Recognition of a DUF3467 domain-containing protein by a minibinder

An exposed β-strand poses a double chemical problem: a partner must match its backbone hydrogen bonds while also accommodating the side chains that project on either side. The site on this target, a DUF3467 domain-containing protein from Bacteroidota, combines such a strand with loops that mix nonpolar and charged groups. Every effect reported here rests on how a structure prediction model rates the interface, so structures and outcomes alike are computed, not measured.

Target sequence: MEEQNNNQLQIELKEEVAQGTYANLAIITHSSSEFILDFVRVMPGVPKAGVQSRIIVAPEHAKRLLRALEDNIAKYERAFGPIRISEESPMPPLSVVKGEA

Starting minibinder, 92 residues: SMTSKEAKEKAEKLLKENNVDLEVFVRKYGEGVWLFVFQSKDGKLSISILVMLPPDVVKDYEDKFEDYDHPSENGELIKLVPKIVFKVLKEN

Co-folded model of the target and the binder:
């Protein structure tokens, strides 16, 4: 099976990455050409907050990532019940709803 | 504890003190879970900061973002904004 994979995408997870990265603050910015997602870890007693991972994606990719995450969250909530967050209001002025559907 | 409205007002005061002309929107999603959005009026700059920190972690007011560097032409402004958020939340 592995010898048949020369024509297929192979994904490697290196040990340094496999342990994962804990983040408790995210800074999301954009330019016309890209989105930058900075995942930061802030810890008690540590004088500096470190950016643990910086992800740079094209705007189309950022939009598709959002949709994929929303879908995965919906499936999670179907299986395990709602994820509780305290703020109920939709995000103000971030989107213009075309078609006023 | 501090409300979204109080946090917004504190952030606006700090923006004025730093001569920064950004609009700010704040959502509190739970204890230690916040969204701050800073936007320019022309819509060309938007900075979203999602905080998922225990409140006691925020009390450590050292300058936690001193070495934060950003490649944007607005990098100095983007660097300042997390410092404002941290200062707002520390004073809770």
């Amino acid at each position: 099976m592995e010898e048949q994979n020369n024509n297929q995408l192979q994904i490697e997870l290196k040990e340094e990455v496999a342990q994962g990265t804990y983040a408790n603050l995210a800074i999301i910015t954009h330019s016309s050409s890209e989105f930058i997602l900075d995942f930061v870890r802030v810890m008690p007693g540590v004088p500096k907050a470190g950016v643990q991972s910086r992800i740079i994606v094209a705007p189309e990719h950022a939009k598709r990532l959002l949709r994929a995450l929303e879908d995965n969250i919906a499936k999670y909530e179907r299986a395990f019940g709602p994820i509780r967050i305290s703020e109920e209001s939709p995000m103000p002025p971030l989107s213009v709803v075309k078609g006023e559907a | 504890s501090m409300t979204s409205k109080e946090a917004k007002e504190k952030a606006e005061k700090l923006l004025k003190e730093n001569n920064v002309d950004l609009e700010v929107f704040v959502r509190k999603y739970g204890e230690g879970v916040w969204l701050f959005v800073f936007q320019s009026k022309d819509g060309k700059l938007s900075i979203s900061i999602l905080v998922m920190l225990p409140p006691d972690v925020v009390k450590d007011y050292e300058d936690k973002f001193e070495d934060y560097d950003h490649p944007s032409e607005n990098g100095e402004l983007i660097k300042l904004v997390p410092k404002i958020v941290f200062k707002v939340l520390k004073e809770n």

In the starting model, the binder's third strand pairs with the target strand through target N24, A26 and I28. A long binder loop then runs across target V42, K48, D38 and I36, and the binder's second helix lies over target I27 and T29. Each mutant carries one or more swaps in the binder and is compared with the incumbent, the best design so far.

Mutant 1. D63F replaces an acidic residue in the long loop that only grazes target P47. The swap is predicted to be deleterious. The model cannot place the mutant reliably, so no new contacts can be assigned. An aromatic ring may be ill suited to so peripheral a position, but the old contact is too slight to explain the loss.

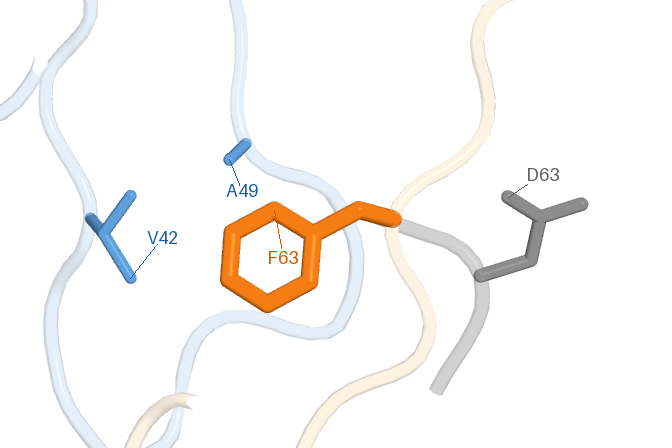
D63F near target V42 and A49, with the old side chain in gray, the new one in orange and target residues in blue. Each close-up shows one of several predicted models, with close polar atoms joined by dashes; the text goes by what most predictions agree on, which may be fewer bonds.

Mutant 2. K28Q+I49R alters a first-strand lysine that brushes target S86 and E87, and a third-strand isoleucine that rests against target L25 and I27. The mutant is a far poorer predicted binder, with no dependable docking arrangement. Burying a charge among aliphatic side chains is costly, which makes I49R the likelier cause, although the swaps are not separated.

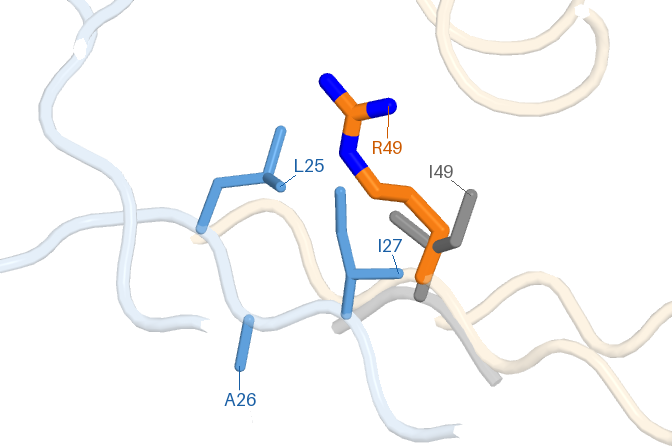
I49R beside target L25, A26 and I27, with the mutant superimposed on the earlier design's pose.

Mutant 3. K64M removes a charge from the long loop. The lysine touches target V42 and A49, hydrogen-bonds to the backbone of target V46, and pairs with A49 backbone to backbone. The swap is predicted to be neutral and is not retained. Methionine gives up the V46 bond, keeps the other contacts and adds one with target K48. The useful part of lysine here appears to be its hydrocarbon stem, which methionine mimics.

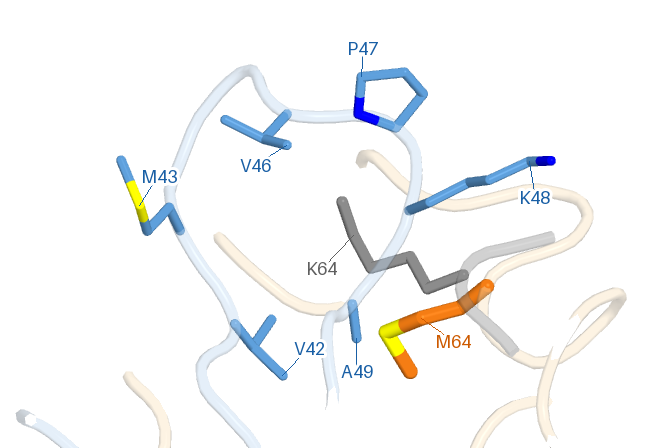
K64M with target V42, V46, K48 and A49.

Mutant 4. D60E+D67A changes two loop aspartates: D60 lies at the fringe of target P44 and G45, while D67 lies against target K48 and forms a salt bridge with it. The pair is predicted to impair binding, and the mutant's position is uncertain. Alanine cannot form the salt bridge, a plausible cause, though the longer side chain at 60 may contribute.

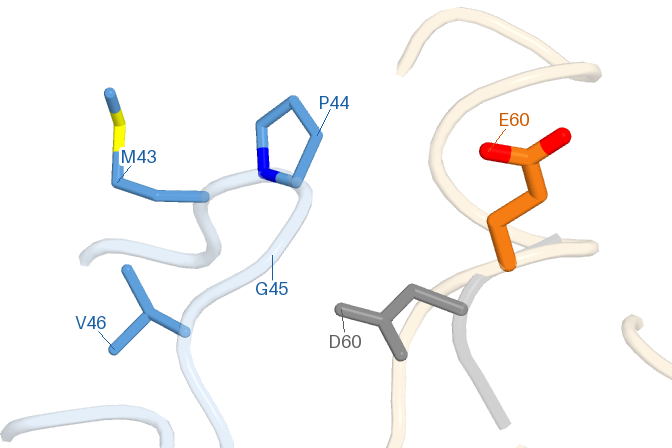
D60E beside target residues M43 to V46.

Mutant 5. S48W+K64V changes a third-strand serine whose backbone pairs with target I28, along with the lysine that meets target V42, V46 and A49. The result is a poorer predicted binder, for which no trustworthy complex emerges. Tryptophan might crowd the paired strands, or the short, branched valine might fail to replace the lysine stem.

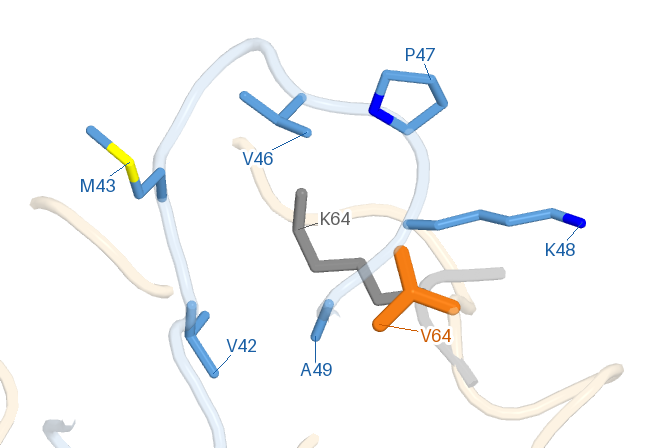
K64V with target V42, V46, K48 and A49.

Mutant 6. P82S replaces a second-helix proline that sits against target I27. This swap is predicted to be deleterious, and it leaves the docking unresolved. Serine probably covers the nonpolar isoleucine less well than the proline ring does, and it may also alter the local shape of the helix.

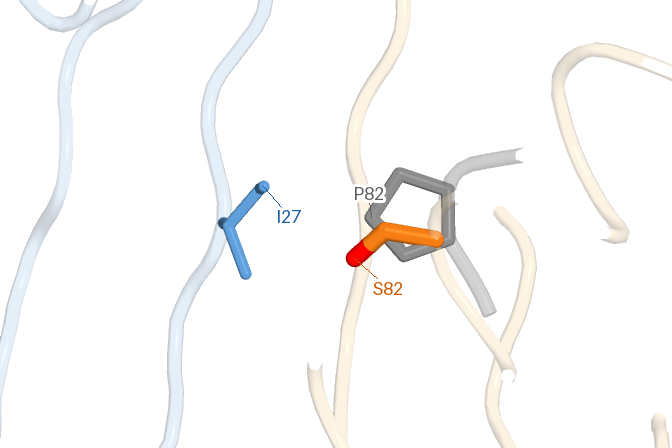
P82S next to target I27.

Mutant 7. K64M+H70V combines the methionine swap, at the lysine touching target V42, V46 and A49, with replacement of a loop histidine that hydrogen-bonds to target T29 and contacts target I36. The pair is predicted to improve binding greatly and becomes the incumbent. M64 lies against target K48 and A49, while V70 keeps the I36 contact without the hydrogen bond. The backbone of binder S46 now bonds to T29, binder S72 reaches target H30 and S31, and binder P71 slips off I36. Since K64M alone is neutral, H70V is implicated, by itself or in concert with it. A compact nonpolar side chain may suit I36 while freeing T29 for another partner.

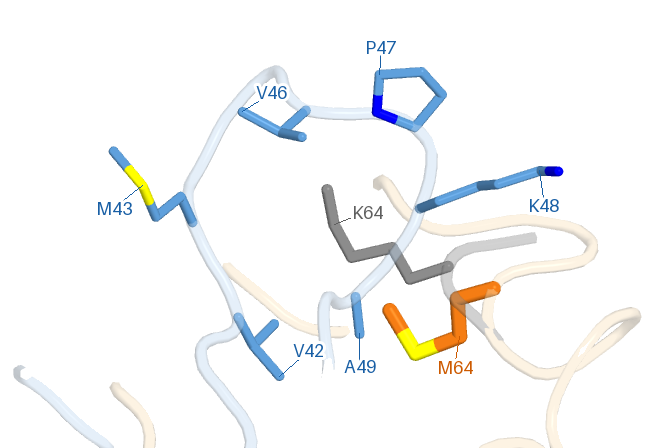
K64M, one of this mutant's swaps, with target V42, V46, K48 and A49.

Mutant 8. M52N acts at the end of the third strand, where the methionine pairs with target N24 through its backbone. The swap is predicted to be beneficial and is carried forward. Asparagine keeps the pairing, and binder Y61 gains a hydrogen bond to the backbone of target G45. The new side chain makes no evident contact of its own, so the benefit may be indirect, perhaps through the conformation of the following loop.

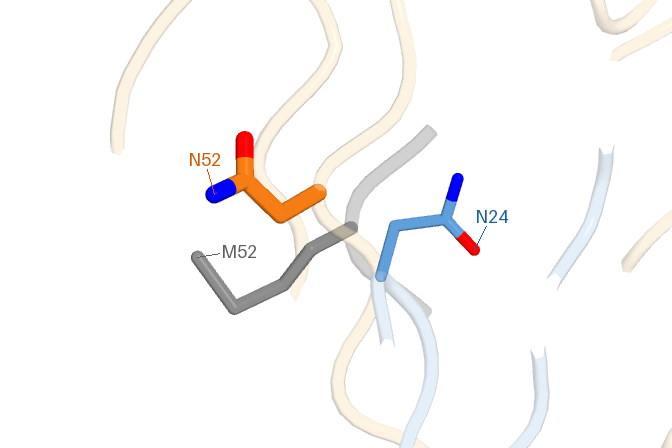
M52N opposite target N24.

Mutant 9. R27K+P71D changes a first-strand arginine lying on target M91 and a loop proline that, in the current incumbent, again touches target I36. Predicted binding is severely impaired. K27 forms a salt bridge with target E87 in place of the M91 contact, and D71 finds no stable partner. Binder S72 and E73 also lose their contacts along target H30 to S32. The new ion pair evidently does not compensate, possibly because losing the proline disturbs the loop, but either swap could be responsible.

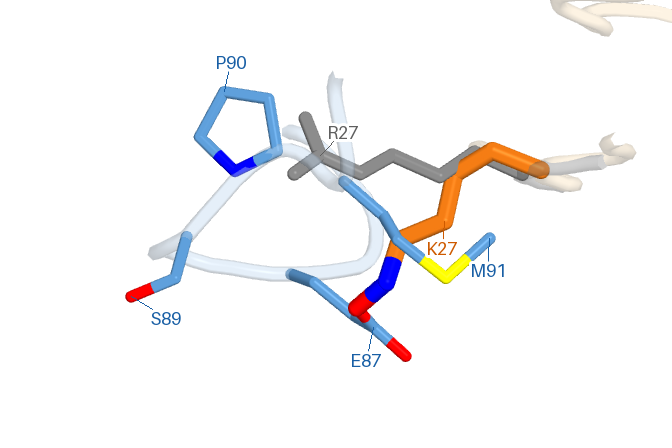
R27K among target E87, S89, P90 and M91.

Mutant 10. V51M lengthens a third-strand side chain that scarcely reaches target N24 and L25. The mutant is a better predicted binder and takes over as incumbent. Methionine makes a full contact with L25, and binder F65 gains one with target V40, while binder Y61 lets go of target M43, G45 and V46. The longer, flexible side chain probably fills nonpolar space that valine leaves open.

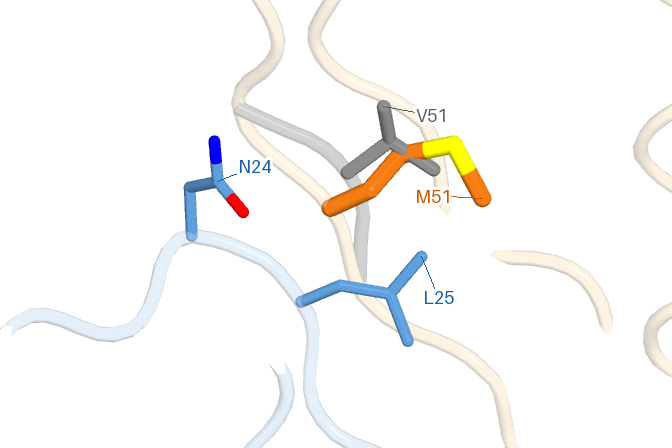
V51M beside target N24 and L25.

Mutant 11. Y29F+Y68R replaces two tyrosines. Y29, in the first strand, touches target S86 and E87 and bonds to S86 through its backbone; Y68, in the loop, covers target I27, D38 and V51 and hydrogen-bonds to D38. Together the swaps are predicted to be strongly deleterious. F29 retains only a packing contact with S86. R68 forms a salt bridge with D38 and still touches target V51, but leaves I27 and approaches the like charge of target R54. Binder Y61 gains contacts as S46, M64 and V70 lose some. Repulsion and lost aromatic packing at 68 are plausible causes, though Y29F may share in the loss.

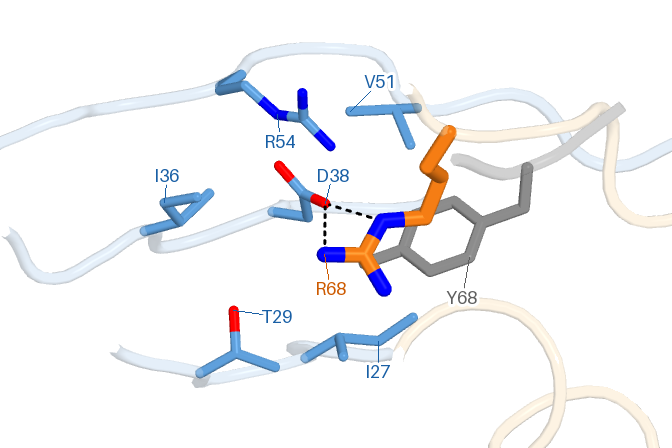
Y68R among target I27, D38, V51 and R54.

Mutant 12. I49F+P82L enlarges two nonpolar residues that meet target I27, the first of which also touches target L25. The combination is predicted to impair binding. Both new side chains reach I27, but the contact of position 49 with L25 is lost, as are those of binder F65, V70 and E73 with target V40, I36 and S31. Extra bulk around I27 may prevent the neighboring surfaces from closing.

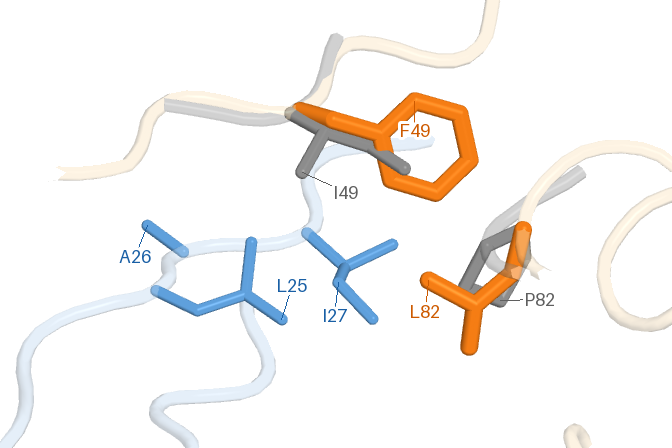
I49F+P82L beside target L25, A26 and I27.

Mutant 13. S46I+N52L places aliphatic residues at both ends of the third strand, where the backbones of S46 and N52 bond to target T29 and N24, respectively. This is a much poorer predicted binder, and the model settles on no credible placement. Backbone bonds need no particular side chain, so the cause may be crowding or a changed strand conformation, at either end.

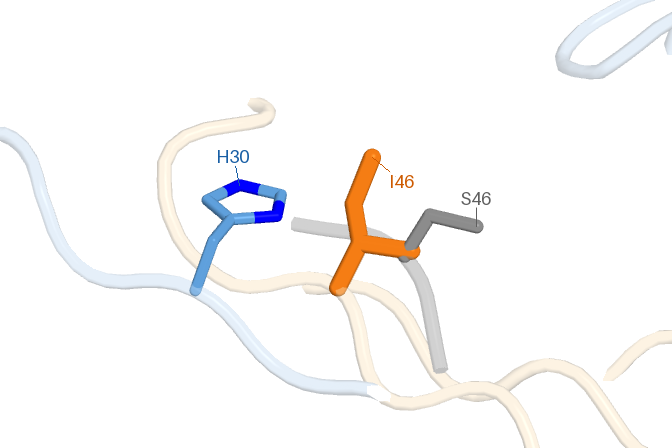
S46I near target H30.

Mutant 14. L35D+I78F changes a second-strand leucine touching target M91 and a second-helix isoleucine touching target T29. The swaps are predicted to be deleterious. D35 has no persistent target contact, while F78 stays on T29. Binder I47 gains target I27, but binder R27, S46 and F65 lose their contacts with target P90, T29 and V40. A carboxylate is a poor partner for methionine, and the ring may crowd T29; the two effects cannot be told apart.

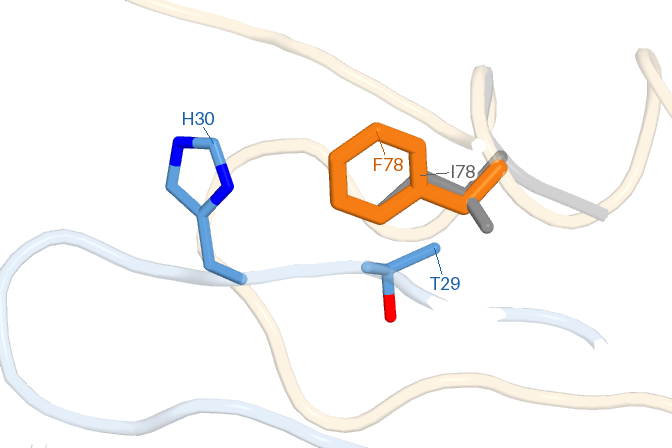
I78F beside target T29 and H30.

Mutant 15. S4N alters a first-helix serine that hydrogen-bonds to target E88 through both backbone and side chain. The predicted effect is neutral, and the incumbent stands. Asparagine makes no lasting contact with the target, which suggests that these peripheral bonds contribute little, perhaps because water competes for them.

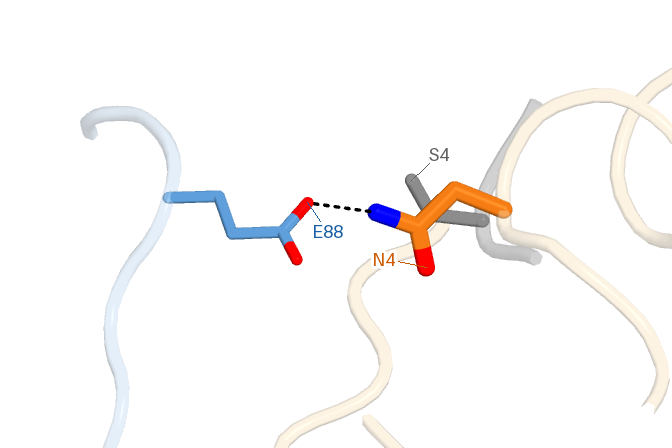
S4N near target E88.

Mutant 16. I78T makes the helix residue on target T29 smaller and more polar. It is predicted to impair binding. Threonine still touches T29 and binder M64 gains packing against target K48 and A49, but binder R27, F65 and V70 lose contacts with target P90, V40 and I36. Isoleucine's larger nonpolar surface may help to seat the binder as a whole.

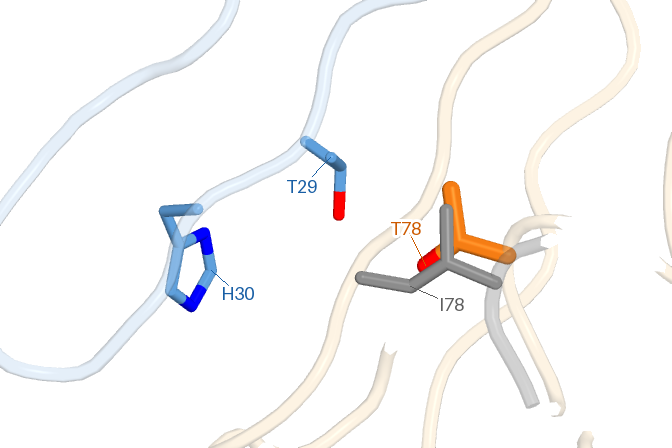
I78T beside target T29 and H30.

The best design overall is mutant 10, which carries V51M+M52N+K64M+H70V. It is a far better predicted binder than the starting design, and its interface is modelled with confidence.

Final sequence: SMTSKEAKEKAEKLLKENNVDLEVFVRKYGEGVWLFVFQSKDGKLSISILMNLPPDVVKDYEDMFEDYDVPSENGELIKLVPKIVFKVLKEN

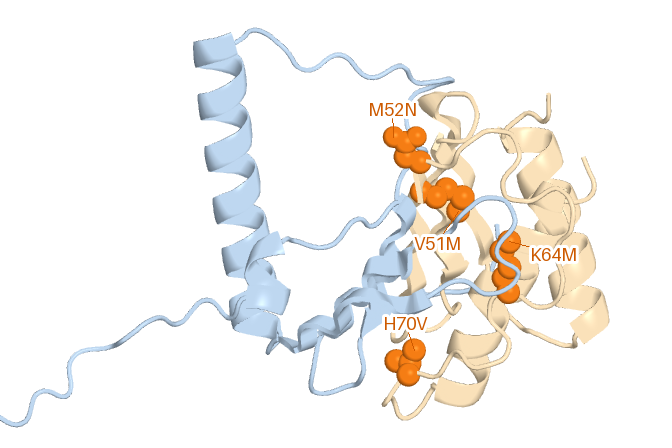
The final complex, with the target in pale blue, the binder in pale orange and the side chains that differ from the start as orange spheres.

For this target, the predictions favor a binder strand that pairs with target N24, A26 and I28, surrounded by nonpolar side chains of well-matched size. On the binder these are I49 and M51 against target L25, P82 against target I27, I78 against target T29, and V70 against target I36. Asparagine is preferred to methionine at binder position 52, while either lysine or methionine serves at 64. Evidence from paired swaps also supports keeping binder Y68 at target D38, an acid at 67 facing target K48, P71 in the loop, and R27 and L35 on target M91.

The predictions disfavor small polar residues at binder positions 78 and 82 and phenylalanine at 63. With less certainty, they argue against charges on the nonpolar patches, a cation near target R54, and extra bulk at 46, 48, 49 or 82. Close nonpolar fit around the paired strands appears to matter more than peripheral hydrogen bonds, and a new salt bridge is no assurance of a better predicted binder.